User: The target is the antirestriction protein ArdA from Gammaproteobacteria: MPNHDRFECQTAIDSDAILHYEGFPGNMASECHINWAWVEGFRRARDEGFRRARDEGCEEAYRLWVDDTGETDFDTFRDAWWGEADSEEAFAVEFVSDTGLLADVPETVALYFDYEAYARDLFLDSFTFIDGHVFRR

The starting nanobody, numbered sequentially like the target, is: EVQLVESGGGVVQPGRSLRLSCAASGFTMGRRRMSWVRQAPGKGLEWIGDILSGSSPSYNPSLKSLVTISRDDSTNTLYLQMNSLRAEDTAIYYCAKGPLRDLDLGALWGKGTLVTVSS

Predicted complex (target, then binder):
């Protein structure tokens, strides 16, 4: 339902009664082109998400994630949020260690691993870094 | 060296309680989601719950009444309290760093501690 159609016109109900709203730029033309049931559902889910975020002490992270993704489901947020890091590279150093990426690489080679390049790829493909918070794409 | 070490497992009788510990070294636990997961013999991984801050754990709904997750950031230790244990709770119990519902990203795992619930 949320990914279905965010545009509807009550006066033109024939072939175009349902339009997709998700992914649309923030500029809306008129109220006739807005699926108000979708908007109300979004608002309700976001309000519930913020309630849970306050209970778990992660309201700032949730707000950043909602602002970035347009998603509202709190369990989706929890699955995506990897915590805080001082920088993309600092996270990449930790991620390399946690995953054992270099465990089978001789130390004399591992000393030359390009963490900056790896972080760049990691945050292009797999993660987003926002105000010190790391989220999985 | 970064690692997670679980302890407190063993053989216990049905109906008893058990507290597992997970000691973290090489990183500060307080900035990360920490989780408990278990794997019963011949079964897949089952998420028990996690804790994102020091006060508000989240739990698998089917286990919520039986378990309590807490952590002590001053000792860098995660805890799992289990009550009213049953034979079906026999499993290897793991702690892990990071969001565990996404296991394909290679979250840091402990080696596990075996809990056997048997008469």

Advisor: The structures and outcomes that follow are a model's predictions, plausible but not verified by measurement.

User: What does L52F+G106Q do?

Advisor: The binder's Leu52, in CDR2, rests against target Cys58 and Trp81, while Gly106 in CDR3 grazes target Asp98 and Thr99. Predicted affinity is about unchanged, so the starting design stays. Phe52 keeps Trp81 and trades Cys58 for target Gly83, perhaps an even exchange, and Gln106 finds no lasting partner.

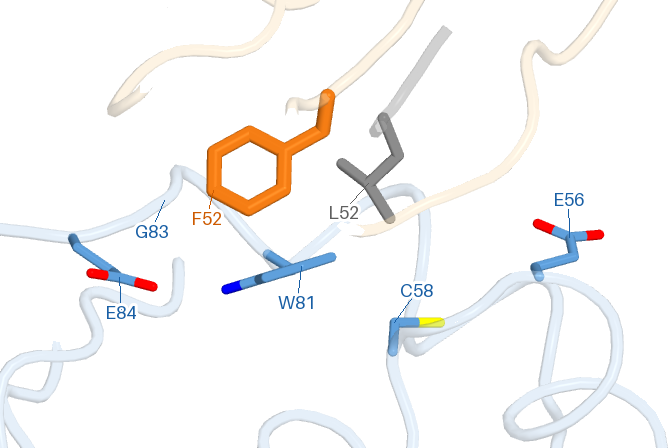
L52F with the old side chain in gray, the new one in orange, and target residues including Cys58, Trp81 and Gly83 in blue. Each close-up shows one of several predicted models, with close polar atoms joined by dashes; the text goes by what most predictions agree on, which may be fewer bonds.

User: What about R33W+P99M?

Advisor: Arg33 in CDR1 lies against target Arg78 and hydrogen-bonds to its backbone, despite their like charges. Pro99 in CDR3 sits on target Asp79 and Trp82. The modelled interaction gets much weaker, with no reliable binding arrangement. The lost hydrogen bond or the loss of proline's rigidity could be responsible.

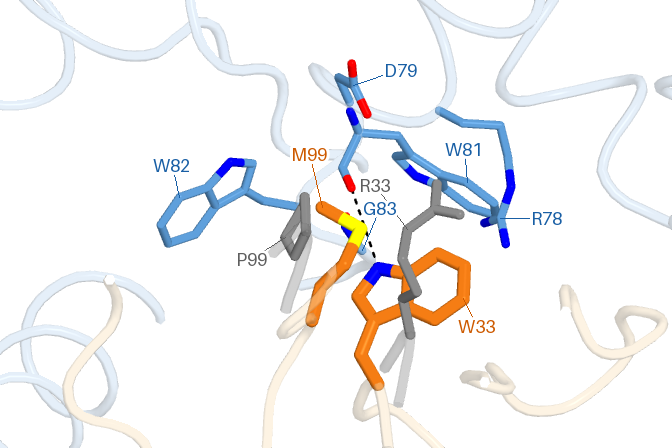
R33W+P99M beside target Arg78, Asp79 and Trp82.

User: And L52I+G106V?

Advisor: This again replaces Leu52, on target Cys58 and Trp81, and the lightly engaged Gly106. Predicted affinity increases, making this the best design so far. Ile52 keeps only Trp81, and Val106 has no stable contact. Elsewhere, binder Ser53 meets Trp81, and binder Arg31 and Ser56 gain backbone-to-backbone hydrogen bonds with target Glu84 and Glu56, respectively. The loops may settle more snugly, though neither mutation can take sole credit.

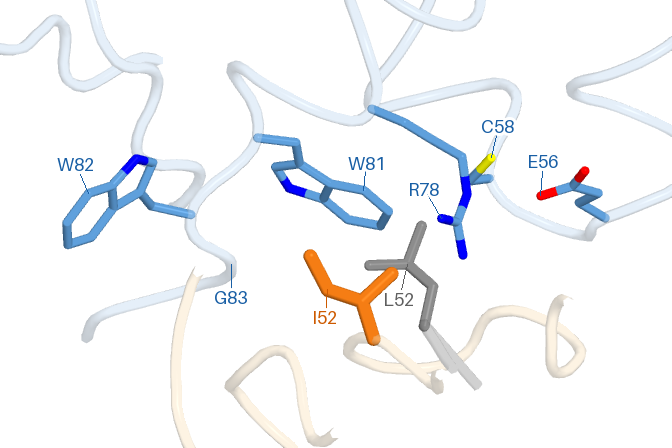
L52I beside target Cys58, Arg78 and Trp81.

User: From there, what does R31I+K97R+R101N do?

Advisor: Arg31 in CDR1 has its bond to target Glu84 and a salt bridge to Asp86. In CDR3, Lys97 pairs with target Glu94 and Asp98, and Arg101 bonds to the backbone of target Asp79. This mutant is expected to be a far weaker binder and cannot be placed confidently. Removing two positive charges facing an acidic surface may contribute.

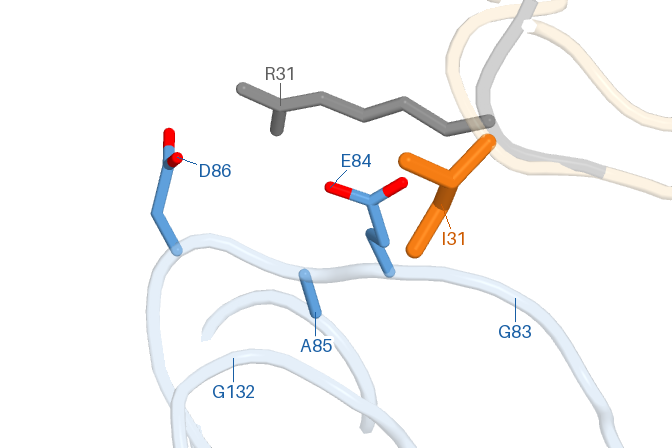
R31I overlaid on the earlier design's pose, near target Glu84 and Asp86.

User: How does I52H+L105N fare?

Advisor: Ile52 touches target Trp81, and Leu105 in CDR3 nestles against target Trp82 and Phe95. Predicted affinity decreases. His52 retains Trp81, but binder Ser53 loses it. Asn105 keeps Trp82 and hydrogen-bonds to target Asp79 and Arg136, yet leaves Phe95. The new polar bonds probably fail to repay the lost packing against aromatic rings.

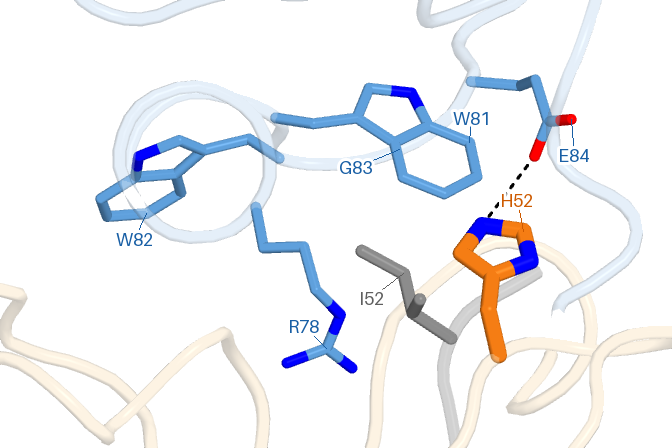
I52H beside target Arg78, Trp81 and Trp82.

User: What happens with S53A+R101Y?

Advisor: Ser53 in CDR2 lies on target Trp81, and Arg101 bonds to target Asp79. The modelled interaction gets stronger, and both mutations carry forward. Ala53 touches target Trp81 and Glu84, Tyr101 leans on Asp79 without the hydrogen bond, and binder Ile52 now reaches target Arg78. A methyl group may suit the tryptophan ring better than a hydroxyl, though its effect is not isolated.

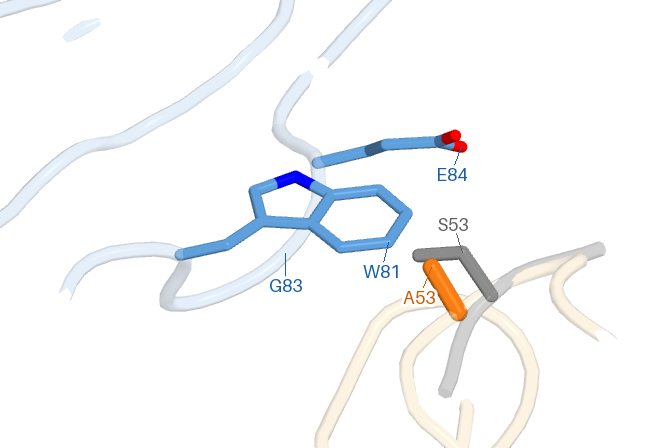
S53A beside target Trp81, Gly83 and Glu84.

User: What about F27K+S55K?

Advisor: Phe27 in CDR1 only brushes target Glu94, while Ser55 in CDR2 sits against target Cys58 and Trp81. Predicted affinity decreases sharply. Lys27 has no consistent partner, Lys55 bonds to the backbone of target Gly57, and the binder loses its Arg31 backbone bond and Ala53's contact with Trp81. Lysine may be too long at 55, or Phe27 may support the shape of CDR1.

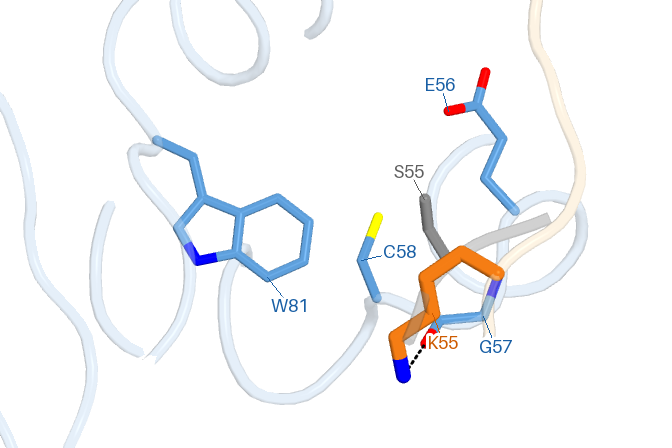
S55K beside target Gly57, Cys58 and Trp81.

User: And M29I+A53S+Y101R?

Advisor: Met29 in CDR1 has no regular target contact. The other two mutations are reversions, replacing Ala53 on target Trp81 and Glu84, and Tyr101 on target Asp79. The modelled interaction gets much weaker. Arg101 forms a salt bridge with Asp79, but Ser53 lacks the Glu84 contact and binder Ile52 leaves target Arg78. Looser CDR2 packing may matter, as might an indirect effect of Ile29, which stays off the target.

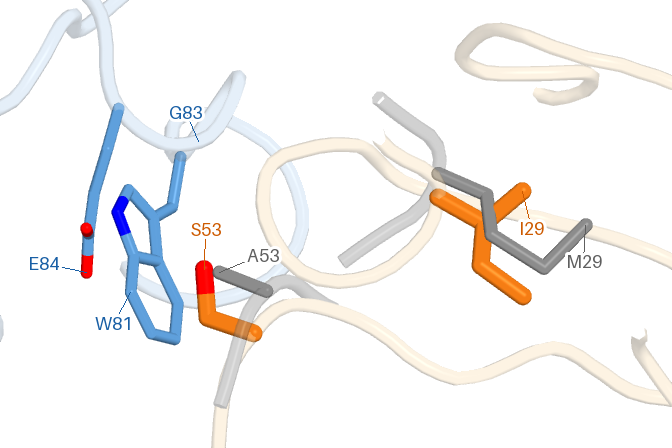
A53S+M29I with target Trp81, Gly83 and Glu84.

User: What does R31K+P57T+Y101R do?

Advisor: Arg31 engages target Glu84 and Asp86, Pro57 in CDR2 has no stable contact, and Tyr101 rests on target Asp79. Predicted affinity increases, and this becomes the best design so far. Lys31 keeps the Glu84 backbone bond without the Asp86 salt bridge, Thr57 skims target Glu56 and Arg78, and Arg101 has no lasting partner. Binder Ser55 and Arg33 gain hydrogen bonds to the backbones of target Glu56 and Trp81, respectively. Removing proline may let CDR2 align better, although the three mutations are not separated.

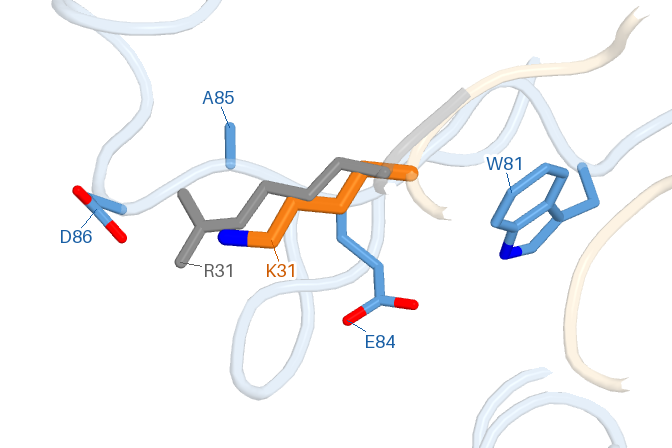
R31K beside target Glu84 and Asp86.

User: On that design, how does D50W+G54T fare?

Advisor: In CDR2, Asp50 forms a salt bridge with target Arg78, and Gly54 grazes target Glu56 and Gly57. The mutant is expected to be a much weaker binder, with no dependable placement. Tryptophan cannot replace the charge pair, and either larger side chain could crowd the loop.

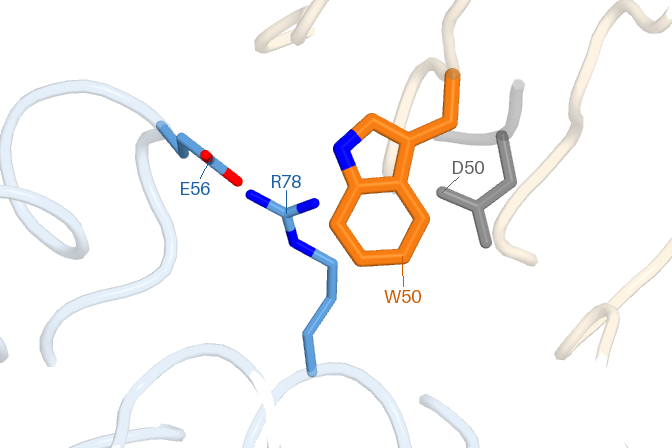
D50W beside target Glu56 and Arg78.

User: And D50Y+S56R?

Advisor: Asp50 pairs with target Arg78, while Ser56 in CDR2 hydrogen-bonds to target Glu56 and Arg78 through both backbone and side chain. Predicted affinity decreases greatly, and no trustworthy complex emerges. Removing an acid while adding a positive charge near Arg78 plausibly turns attraction into repulsion.

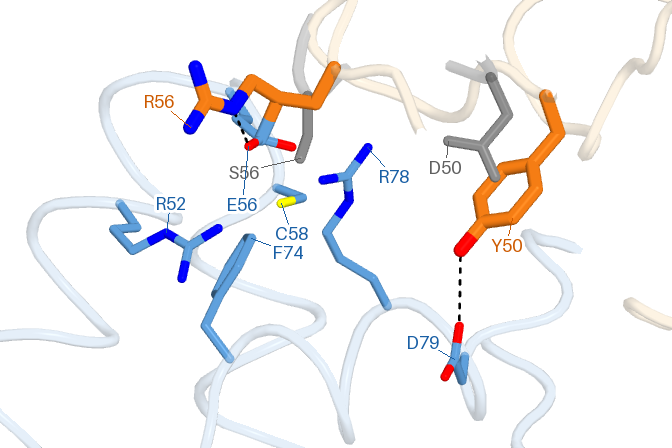
D50Y+S56R beside target Glu56, Phe74 and Arg78.

User: What about I51W+I52D?

Advisor: Ile51 in CDR2 just reaches target Arg78, and Ile52 lies against both Arg78 and Trp81. The modelled interaction gets far weaker, leaving the binder's position uncertain. Aspartate is probably a poor partner for the tryptophan ring, and bulk at 51 may distort the loop's base.

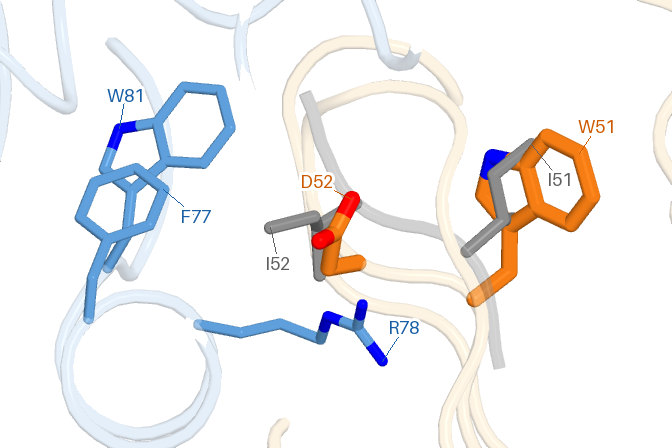
I51W+I52D beside target Phe77, Arg78 and Trp81.

User: What happens with S56T+K97N?

Advisor: Ser56 bonds to target Glu56 and Arg78, and Lys97 bridges target Glu94 and Asp98. A much weaker binder is expected, with no convincing arrangement on ArdA. Neutral asparagine cannot form those salt bridges, and threonine's extra methyl might disturb the bonds at 56.

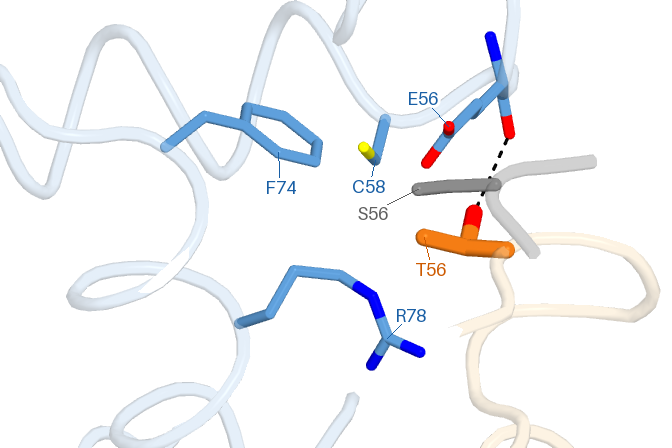
S56T beside target Glu56 and Arg78.

User: And S56I+L108Y?

Advisor: Ser56 has that same hydrogen-bond network, while Leu108 in CDR3 has no persistent contact. Predicted affinity decreases steeply. Ile56 touches target Glu56, Cys58, Phe74 and Arg78, and Tyr108 reaches target Asp98, but the hydrogen bonds from binder positions 55 and 56 disappear. Extra packing seems a poor substitute for them.

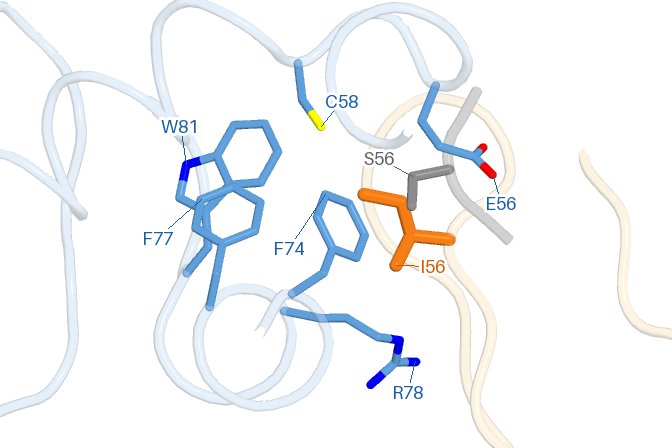
S56I beside target Glu56, Cys58, Phe74 and Arg78.

User: What does R32H+T57D do?

Advisor: Arg32 in CDR1 bonds to the backbone of target Glu84 and pairs with Glu94, while Thr57 skims target Glu56 and Arg78. The modelled interaction gets much weaker. Both new residues make only glancing contact, and binder Ser56 loses its backbone pairing with Glu56. Histidine is probably too short and too weakly charged to replace arginine, and Asp57 may repel Glu56.

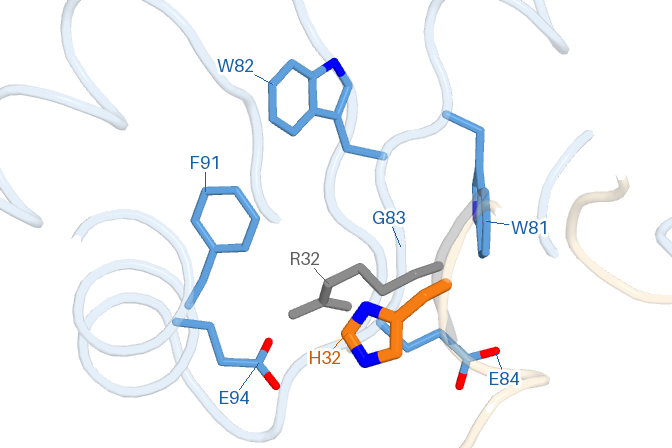
R32H beside target Trp81, Glu84 and Glu94.

User: How about K31G+R33N?

Advisor: Lys31 bonds to the target backbone at Glu84, and Arg33 does so at Arg78 and Trp81. This mutant is expected to be a far weaker binder. Gly31 and Asn33 merely brush the target, and binder Leu105 leaves target Phe95. Glycine may loosen CDR1, while asparagine probably lacks arginine's reach.

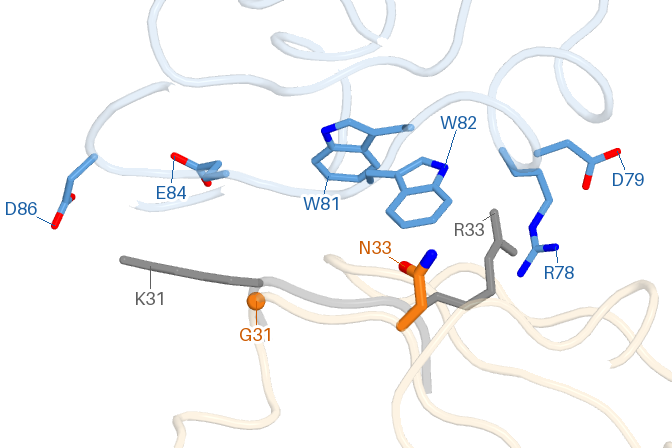
K31G+R33N beside target Arg78, Trp81 and Glu84.

User: And K31N+A53W+V106H?

Advisor: Lys31 holds target Glu84, Ala53 rests on target Trp81, and Val106 grazes target Asp98. Predicted affinity decreases greatly. Asn31 hardly meets the target and His106 has no firm contact. Trp53 spreads over target Cys58, Phe77 and Trp81, but the binder shifts, and its Ser55 and Ser56 lose their backbone pairing with target Glu56. The large ring may push CDR2 out of register.

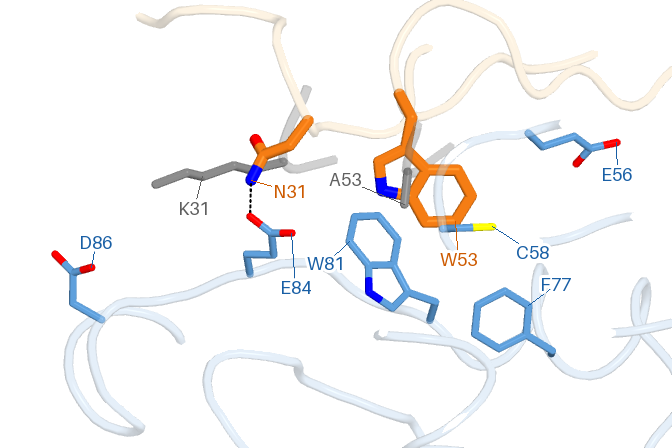
K31N+A53W beside target Cys58, Phe77, Trp81 and Glu84.

User: Which design is best overall?

Advisor: The one carrying R31K+L52I+S53A+P57T+G106V, with position 101 back to arginine. It has a confidently modelled interface and is expected to be a far stronger binder than the start: EVQLVESGGGVVQPGRSLRLSCAASGFTMGKRRMSWVRQAPGKGLEWIGDIIAGSSTSYNPSLKSLVTISRDDSTNTLYLQMNSLRAEDTAIYYCAKGPLRDLDLVALWGKGTLVTVSS

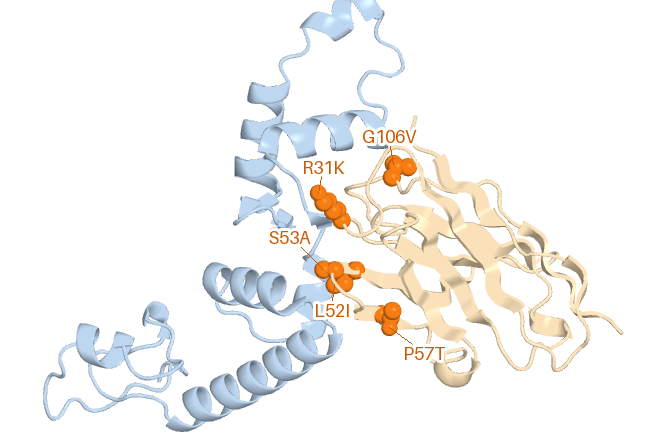
The final complex, with ArdA in pale blue, the binder in pale orange, and side chains that differ from the start as orange spheres.

User: What does this target want from a binder?

Advisor: The predictions favor hydrogen bonds to ArdA's backbone, matched charges and compact packing on its aromatic rings. In CDR1, that means long, basic residues at 31 to 33, bonding to the target backbone at Glu84, Arg78 and Trp81. Binder Arg32 pairs with target Glu94, Lys97 with target Glu94 and Asp98, and Asp50 with target Arg78.

In CDR2, they favor nonpolar Ile52 and small Ala53 against target Trp81, with serines at 55 and 56 bonding to target Glu56. In CDR3, Pro99 and Leu105 cover target Trp82, and the leucine also reaches target Phe95 and Thr99.

They argue against bulky residues at 50 and 53 to 56, polar replacements at 52 or 105, and loss of the salt bridges at 32, 50 and 97. Because every mutant combines mutations, these preferences for single positions remain inferences.